LptC is the periplasmic protein of the ABC transporter that exports lipopolysaccharide. The version here came from the Terrabacteria group, and its sequence may cover just one domain.

Target sequence: MGTIMGTPWRLILASGAAALAASSWGSPGRLAVVAGAVEPVPAPFVDIQGTRLTGADDAGRKQWELQAASVQIDRERNTLTLADVTGWLYRGGARQLQLHAPRATYQSQTGTVELAGGVTASAPDGRRIIAERVRWTGAHLTAAGGIVLTQPGMTVRADQMSGDVAFDWVTFEGHVAITFTPQ

The site lay mostly on β-strands toward the end of that sequence, where nonpolar and charged side chains sat close together. The binder was a 64-residue miniprotein with helices and short strands of its own.

Starting binder: EITLPPDKDFIRFLKDSKVIDDISEDEIDKMAKGGKLPMNQKQFKNNPEFKEKLKKYIEKKEKQ

Predicted starting complex, target first:
């Protein structure tokens, strides 16, 4: 019964230190936490260092980064609230998009980041996006509130936009208008 | 400066130019009425044939 197993803080007895029970009669307690051993679970995670937050995928590759002038923690709601935010979205190790917003929130239970208060974003290829809010979970990104996407020779306006963080596929919705500027 | 709405003609032009998926006429009608416009941004940017087709499409619409 009992045993012995189960609680993460039981450490992980890990520590093979206990393992010196080198007895011929096999004692389980030395690596005790290990019995029904905690199976590694690949999961995205967020690292927080001061006013900087970094999200990564389960292989440890960076997916996004936020830097803020201040961070407030609301443990009851499992949220971080950030002010004066600069962010970056990554794909394949390379920055795909740089964002700026007066406010952001990170919800730790869902992994969702939301930028608000007027968001501007730019890509190295010259595309720029303006929206009131931008939100992403993993690789899926949505934006709302007077979308304006600008690239050389073309501007798209819409009420909402969704797509992936690399902007390979983008859907505009709501009063969509496309303006071309002669070059 | 020319602003084009996403009407059926424009959405069909995008389909024929392979900037969006190959969709049925019914789906084109739904997109035009619903105001949705999906785009493959790589094809939009990296397709020099599309830029020429777009120029001709705009010239045609200006004469109408």
């Amino acid at each position: 019964m009992g045993t012995i197993m189960g609680t993460p803080w039981r450490l992980i007895l890990a520590s093979g230190a206990a393992a010196l029970a080198a007895s011929s009669w096999g004692s389980p307690g030395r690596l005790a936490v290990v019995a029904g051993a905690v199976e590694p679970v690949p999961a995205p995670f967020v690292d927080i260092q001061g006013t900087r937050l970094t999200g990564a995928d389960d292989a440890g590759r960076k997916q996004w980064e936020l830097q803020a002038a201040s961070v407030q923690i609301d443990r009851e709601r499992n949220t971080l609230t950030l002010a004066d935010v600069t962010g970056w979205l990554y794909r394949g190790g390379a920055r795909q998009l740089q964002l700026h917003a007066p406010r952001a929130t990170y919800q730790s239970q869902t992994g969702t980041v939301e930028l608000a208060g007027g968001v501007t974003a730019s890509a190295p290829d010259g595309r720029r996006i303006i929206a009131e809010r931008v939100r992403w979970t993993g690789a899926h990104l949505t934006a709302a509130g007077g979308i304006v996407l600008t690239q050389p020779g073309m501007t798209v306006r819409a009420d909402q936009m969704s797509g992936d963080v690399a902007f390979d596929w983008v859907t505009f919705e709501g009063h969509v208008a496309i303006t071309f500027t002669p070059q | 400066e020319i602003t084009l709405p996403p009407d059926k003609d424009f959405i069909r032009f995008l389909k024929d130019s392979k900037v969006i998926d190959d969709i049925s006429e019914d789906e084109i009608d739904k997109m035009a009425k619903g105001g949705k416009l999906p785009m493959n941004q790589k094809q939009f940017k990296n397709n020099p044939e599309f830029k020429e087709k777009l120029k001709k499409y705009i010239e045609k619409k200006e004469k109408q």

A script chose the changes, and each mutant was built on and compared with the incumbent, the best design so far. Every structure and binding verdict here was computed, and none was measured.

## Mutant 1: L4N

With L4N, predicted affinity diminished versus the starting design. In the binder's first strand, Leu4 had made a backbone hydrogen bond with target Ile178 and rested against Phe180. The mutant yielded no reliable pose, but a small, polar asparagine was plausibly a poor substitute beside those greasy side chains.

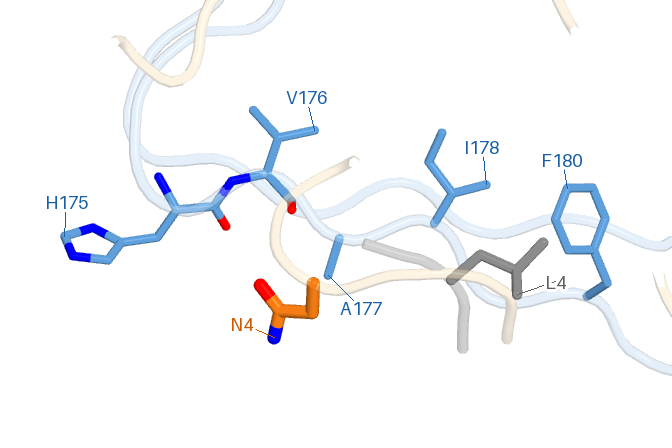
L4N laid onto the earlier pose near target Ile178 and Phe180, with the old side chain gray, the new one orange and target residues blue. Here and below, any dashes link polar atoms that lie close in one sampled model; some don't hold up in repeat predictions, and the text doesn't count them.

## Mutant 2: P5I

Following P5I, the modelled complex was far more stable. Pro5, just past the binder's first strand, had only grazed target Val176, whereas isoleucine settled against Ala177. Binder Pro6 also reached target Ile178, though binder Asp21 left Trp169. Isoleucine offers more nonpolar surface and favors an extended backbone, and either may have helped. This became the incumbent.

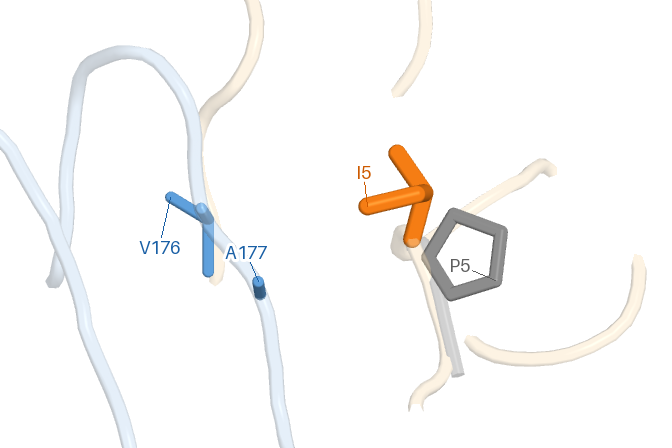
P5I beside target Val176 and Ala177.

## Mutant 3: T3V, D7I, K45F

Under T3V, D7I and K45F, predicted affinity went down sharply. Binder position 3 lost its hydrogen bond to target Thr179, while position 7 made no lasting contact before or after. In a binder loop, Phe45 traded lysine's salt bridge with target Asp125 for contacts with Arg127, Leu149, Gln151, Met154 and Phe172.

The pose shifted, however, and the first strand lost its backbone bonds to target Ile178 and Phe180. That may have outweighed the new packing, though no single change could be blamed.

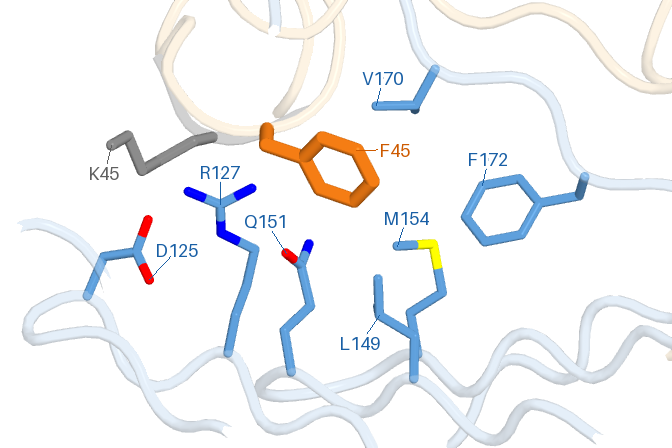
K45F among target Asp125, Arg127, Leu149, Gln151, Met154 and Phe172.

## Mutant 4: I2M, L4Q, I5V

Relative to the incumbent, I2M, L4Q and I5V made the predicted interaction weaker. Binder positions 2 and 4 kept their backbone bonds, but both stopped packing against target Phe180. The shorter Val5 lost target Ala177 and merely brushed Val176. Strand pairing apparently needed side-chain packing to go with it.

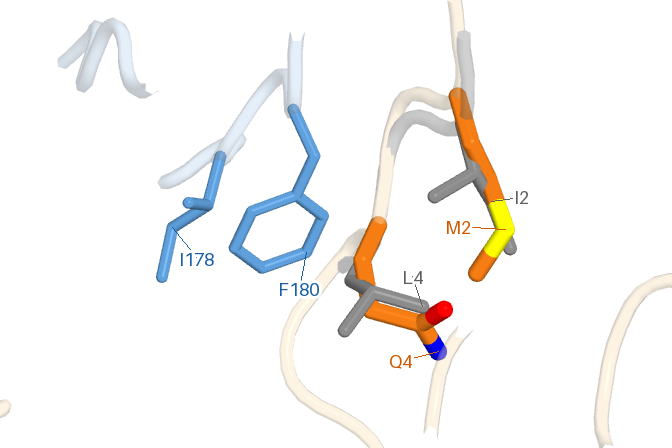
L4Q and I2M near target Ile178 and Phe180.

## Mutant 5: K36N, N40S, Q41V

The K36N, N40S, Q41V mutant was predicted to bind worse and was dropped. Binder positions 36 and 40 still touched target Glu173 and Trp169, respectively. Binder Gln41 had hydrogen-bonded to target Arg127 and the Asp168 backbone while contacting Phe167, Asp168 and Val170. Valine, short and without a polar tip, kept only Val170, making it the likeliest culprit of the three.

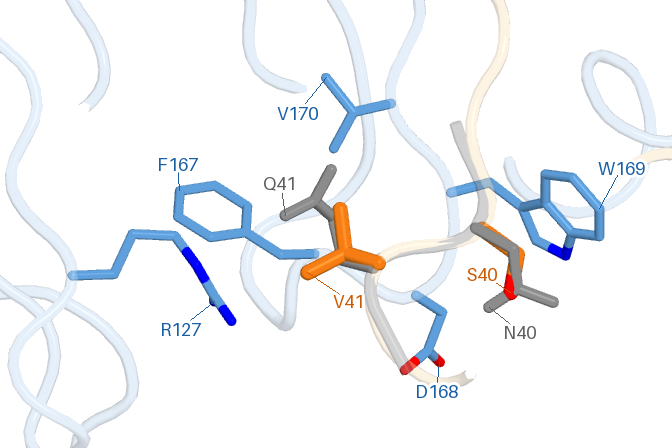
Q41V and N40S near target Arg127, Phe167, Asp168, Trp169 and Val170, with the old binder laid onto the new pose.

## Mutant 6: P6W, F10M, N40I

With P6W, F10M and N40I, computed affinity fell below the incumbent's. Binder Trp6 and Met10 both lost the contact their predecessors had made with target Ile178. The pose shifted, and Ile40 left target Trp169 for Met154 and Phe172, which binder Met39 gave up. Binder Ile5 also lost Ala177. Despite fresh contacts with target Phe180, the rearrangement seemed to cost more than it supplied.

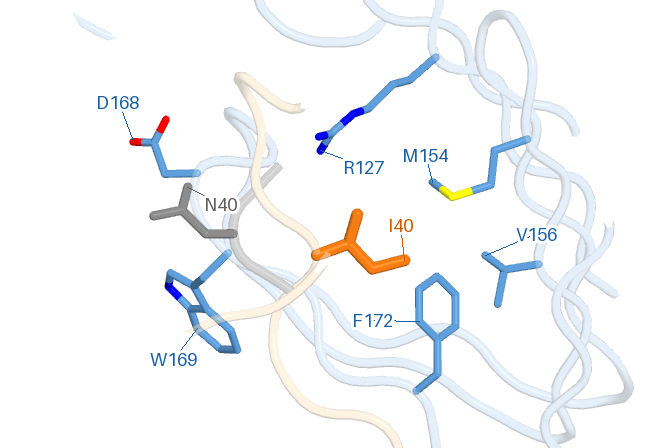
N40I with target Met154, Trp169 and Phe172.

## Mutant 7: G34R, N40H, I58Y

Following G34R, N40H and I58Y, the complex was predicted to be much less stable. In the incumbent, binder Gly34 had skimmed target Glu173, Asn40 had met Trp169, and Ile58 in the third helix had leaned on Phe180. All three replacements were larger, so crowding was possible, but no trustworthy pose emerged to show the cause.

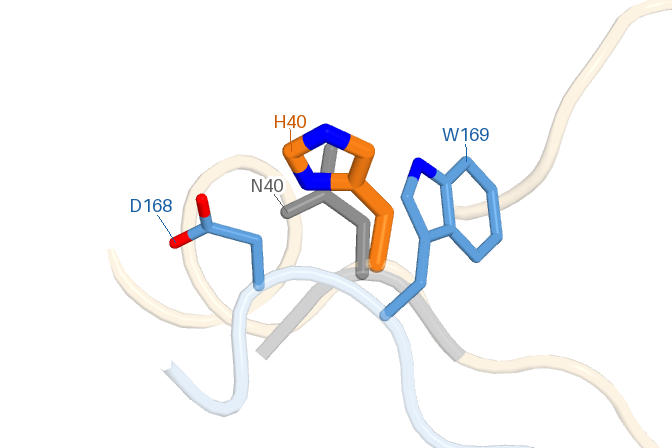
N40H near target Asp168 and Trp169.

## Mutant 8: T3V, I20M, K45F

Under T3V, I20M and K45F, predicted affinity went up. Binder Val3 replaced a hydrogen bond to target Thr179 with packing, and Met20, like the isoleucine before it, hardly reached Trp169. Phe45 gave up the Asp125 salt bridge and nestled among target Arg127, Leu149, Gln151, Met154, Val156 and Phe172, a largely nonpolar patch suited to an aromatic ring.

This time the first strand stayed paired. Mutant 3 differed only in carrying D7I instead of I20M, so its setback could not be pinned on the two shared changes alone. All three changes here passed into the new incumbent.

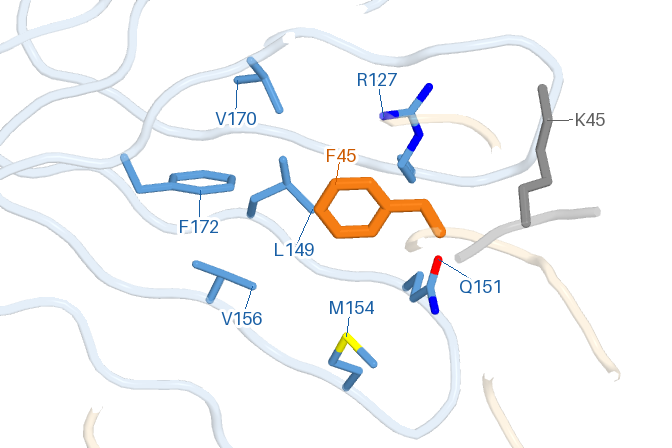
K45F among target Arg127, Leu149, Gln151, Met154, Val156 and Phe172.

## Mutant 9: P6Y, L37M, F44I

Relative to the incumbent, P6Y, L37M and F44I made the predicted interaction much weaker. Binder Pro6 had rested on target Val176 and Phe44 on Met154, while Leu37, in the second strand, had bonded to the Phe172 backbone. The mutant could not be placed with confidence, leaving no contacts to explain the loss.

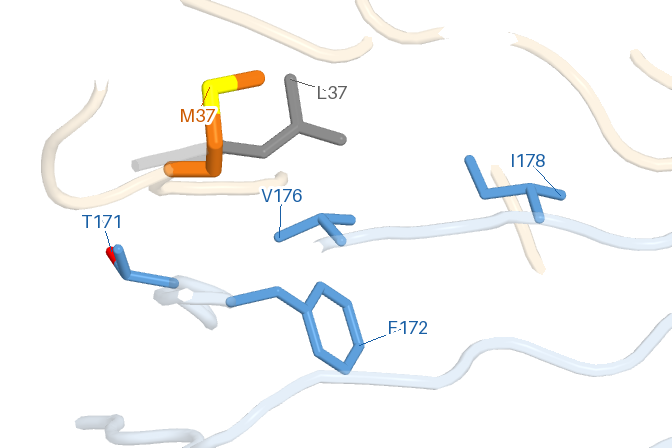
L37M laid onto the earlier pose near target Phe172, Val176 and Ile178.

## Mutant 10: L37V

The L37V mutant brought no appreciable gain or loss in predicted binding, so the incumbent stayed. Valine, comfortable in strands, preserved the backbone bond with target Phe172. Elsewhere, small gains roughly matched losses, which included binder Lys42's salt bridge to target Asp168. Position 37 seemed by now to contribute mainly through its backbone.

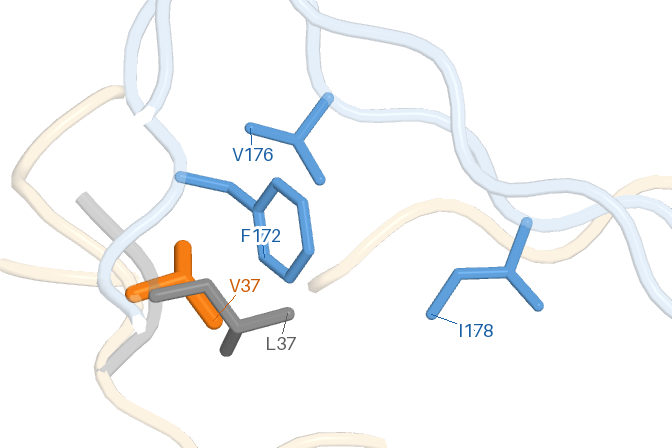
L37V beside target Phe172, Val176 and Ile178.

## Mutant 11: E1R

With E1R, predicted affinity was essentially retained, and the change was not adopted. The binder's first residue lay against target Thr179 whichever charge it carried, suggesting that charge mattered little there. A backbone bond between binder Gly35 and target Gly174 disappeared without evident cost.

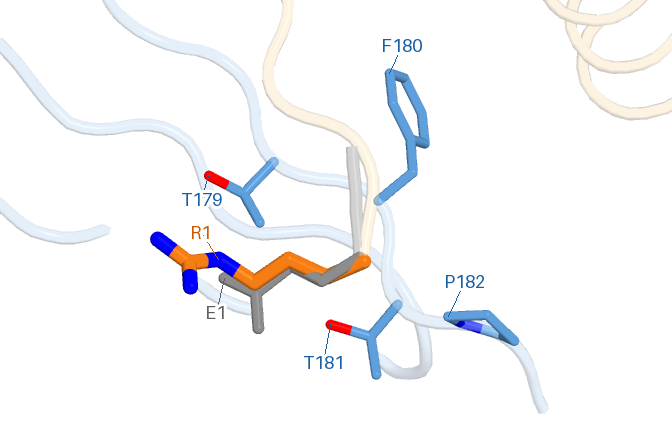
E1R near target Thr179 and Phe180.

## Mutant 12: P38R, F44W, K51I

Following P38R, F44W and K51I, the modelled complex was far less stable. Binder position 38 moved from target Thr171 to Trp169. Trp44 kept target Met154 and added Ile178, while Ile51, in the third helix, reached Phe180. These apparent gains did not explain the result, a reminder that more contact need not mean a better fit.

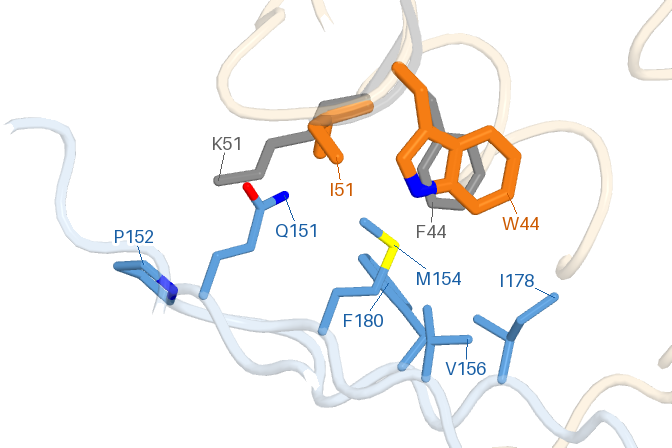
F44W and K51I near target Gln151, Met154, Ile178 and Phe180.

## Mutant 13: F45K

Under F45K, predicted affinity dropped steeply. Restoring the binder's original lysine recovered the salt bridge with target Asp125, but surrendered the ring's packing and put a positive charge near Arg127. As a lone change, this showed that the incumbent's predicted binding relied heavily on Phe45, probably because it covered the nonpolar patch.

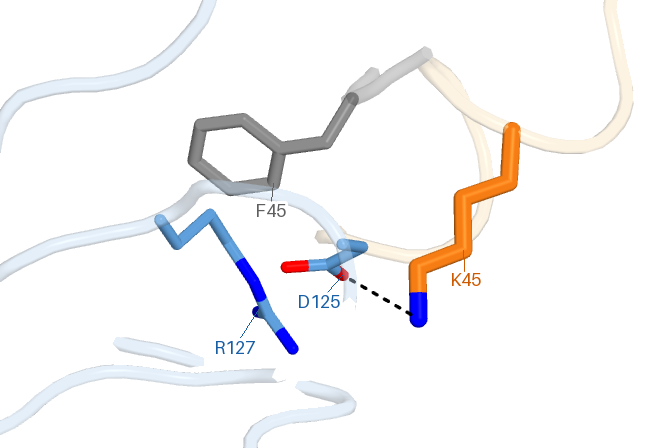
F45K near target Asp125 and Arg127, with the old binder laid onto the new pose.

## Mutant 14: I2V, L4K, P6F

Relative to the incumbent, I2V, L4K and P6F made the computed interaction far weaker. Binder Val2 touched target Thr179 but lost the backbone bond to Phe180, and Lys4 lost the one to Ile178. Phe6 stayed on target Val176. The first strand had come unpaired, a likely cause of the decline, though the three changes could not be separated.

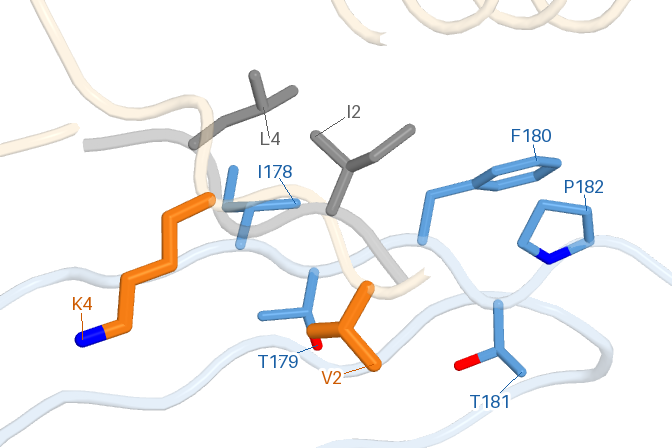
I2V and L4K along target Ile178, Thr179 and Phe180.

## Mutant 15: F45R

The F45R mutant was predicted to bind far worse and was discarded. Arginine formed salt bridges with target Asp125 and Asp168 and a hydrogen bond to the Phe167 backbone. Yet it abandoned the nonpolar patch and sat against the like-charged Arg127, which lost its hydrogen bond with binder Gln41. As with lysine, polar contacts apparently could not replace the ring.

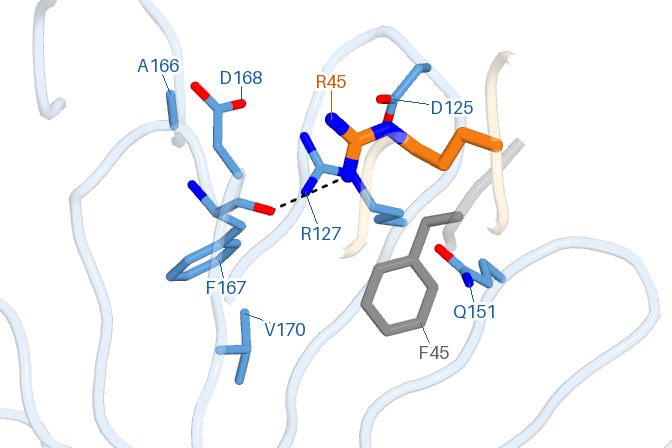
F45R among target Asp125, Arg127, Phe167 and Asp168.

## Mutant 16: K18G, K51N, E62K

With K18G, K51N and E62K, predicted affinity improved over the incumbent. Binder positions 18 and 62 had no stable target contact in either form. Lys51 had only brushed target Gln151, whereas Asn51 lay against Phe180, joined by binder Lys55. A snugger third helix may have helped, but Mutant 12 had gained the same contacts and fared poorly, so the cause remained uncertain. All three changes were kept.

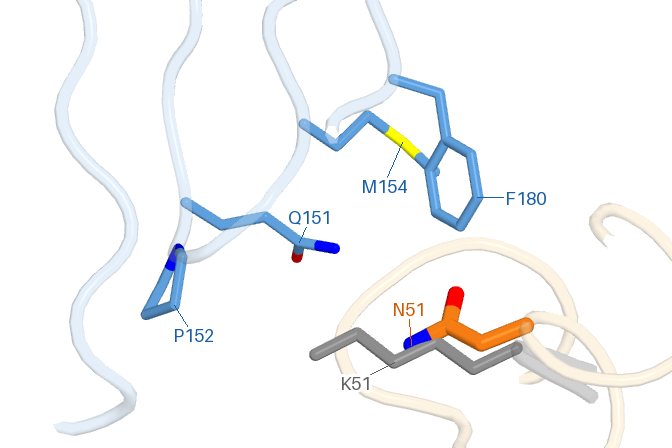
K51N near target Gln151 and Phe180.

## The resulting design

Mutant 16 was the best overall, carrying T3V, P5I, K18G, I20M, K45F, K51N and E62K. Its interface was modelled with confidence, and its predicted binding was far better than the starting design's.

Final binder: EIVLIPDKDFIRFLKDSGVMDDISEDEIDKMAKGGKLPMNQKQFFNNPEFNEKLKKYIEKKKKQ

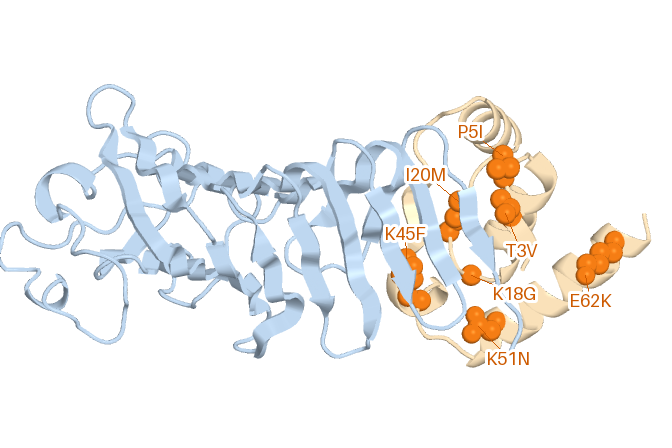
The whole final complex, with the target pale blue, the binder pale orange and side chains that differ from the start as orange spheres.

## What this target wants

The predictions favored a binder that paired with the backbone of two target segments: binder positions 2 and 4 with Phe180 and Ile178, and positions 37, 39 and 41 with Phe172, Val170 and Asp168. The clearest side-chain preferences, each backed by single changes, were leucine over asparagine at 4, isoleucine over proline at 5 beside target Ala177, and phenylalanine over lysine or arginine at 45, against target Leu149, Val156 and Phe172.

More tentatively, they favored keeping binder Gln41 for its hydrogen bonds, Pro6, Phe10 and Phe44 for nonpolar packing, and the third helix against target Phe180. Position 1 tolerated a charge reversal, and 37 a smaller nonpolar residue.

The models argued against polar or charged residues at 4, positive charge at 45 even when it earned salt bridges, and combinations that shifted the pose or unpaired the first strand. Every mutant with a bulky aromatic at 6 also fared worse, though always alongside other changes.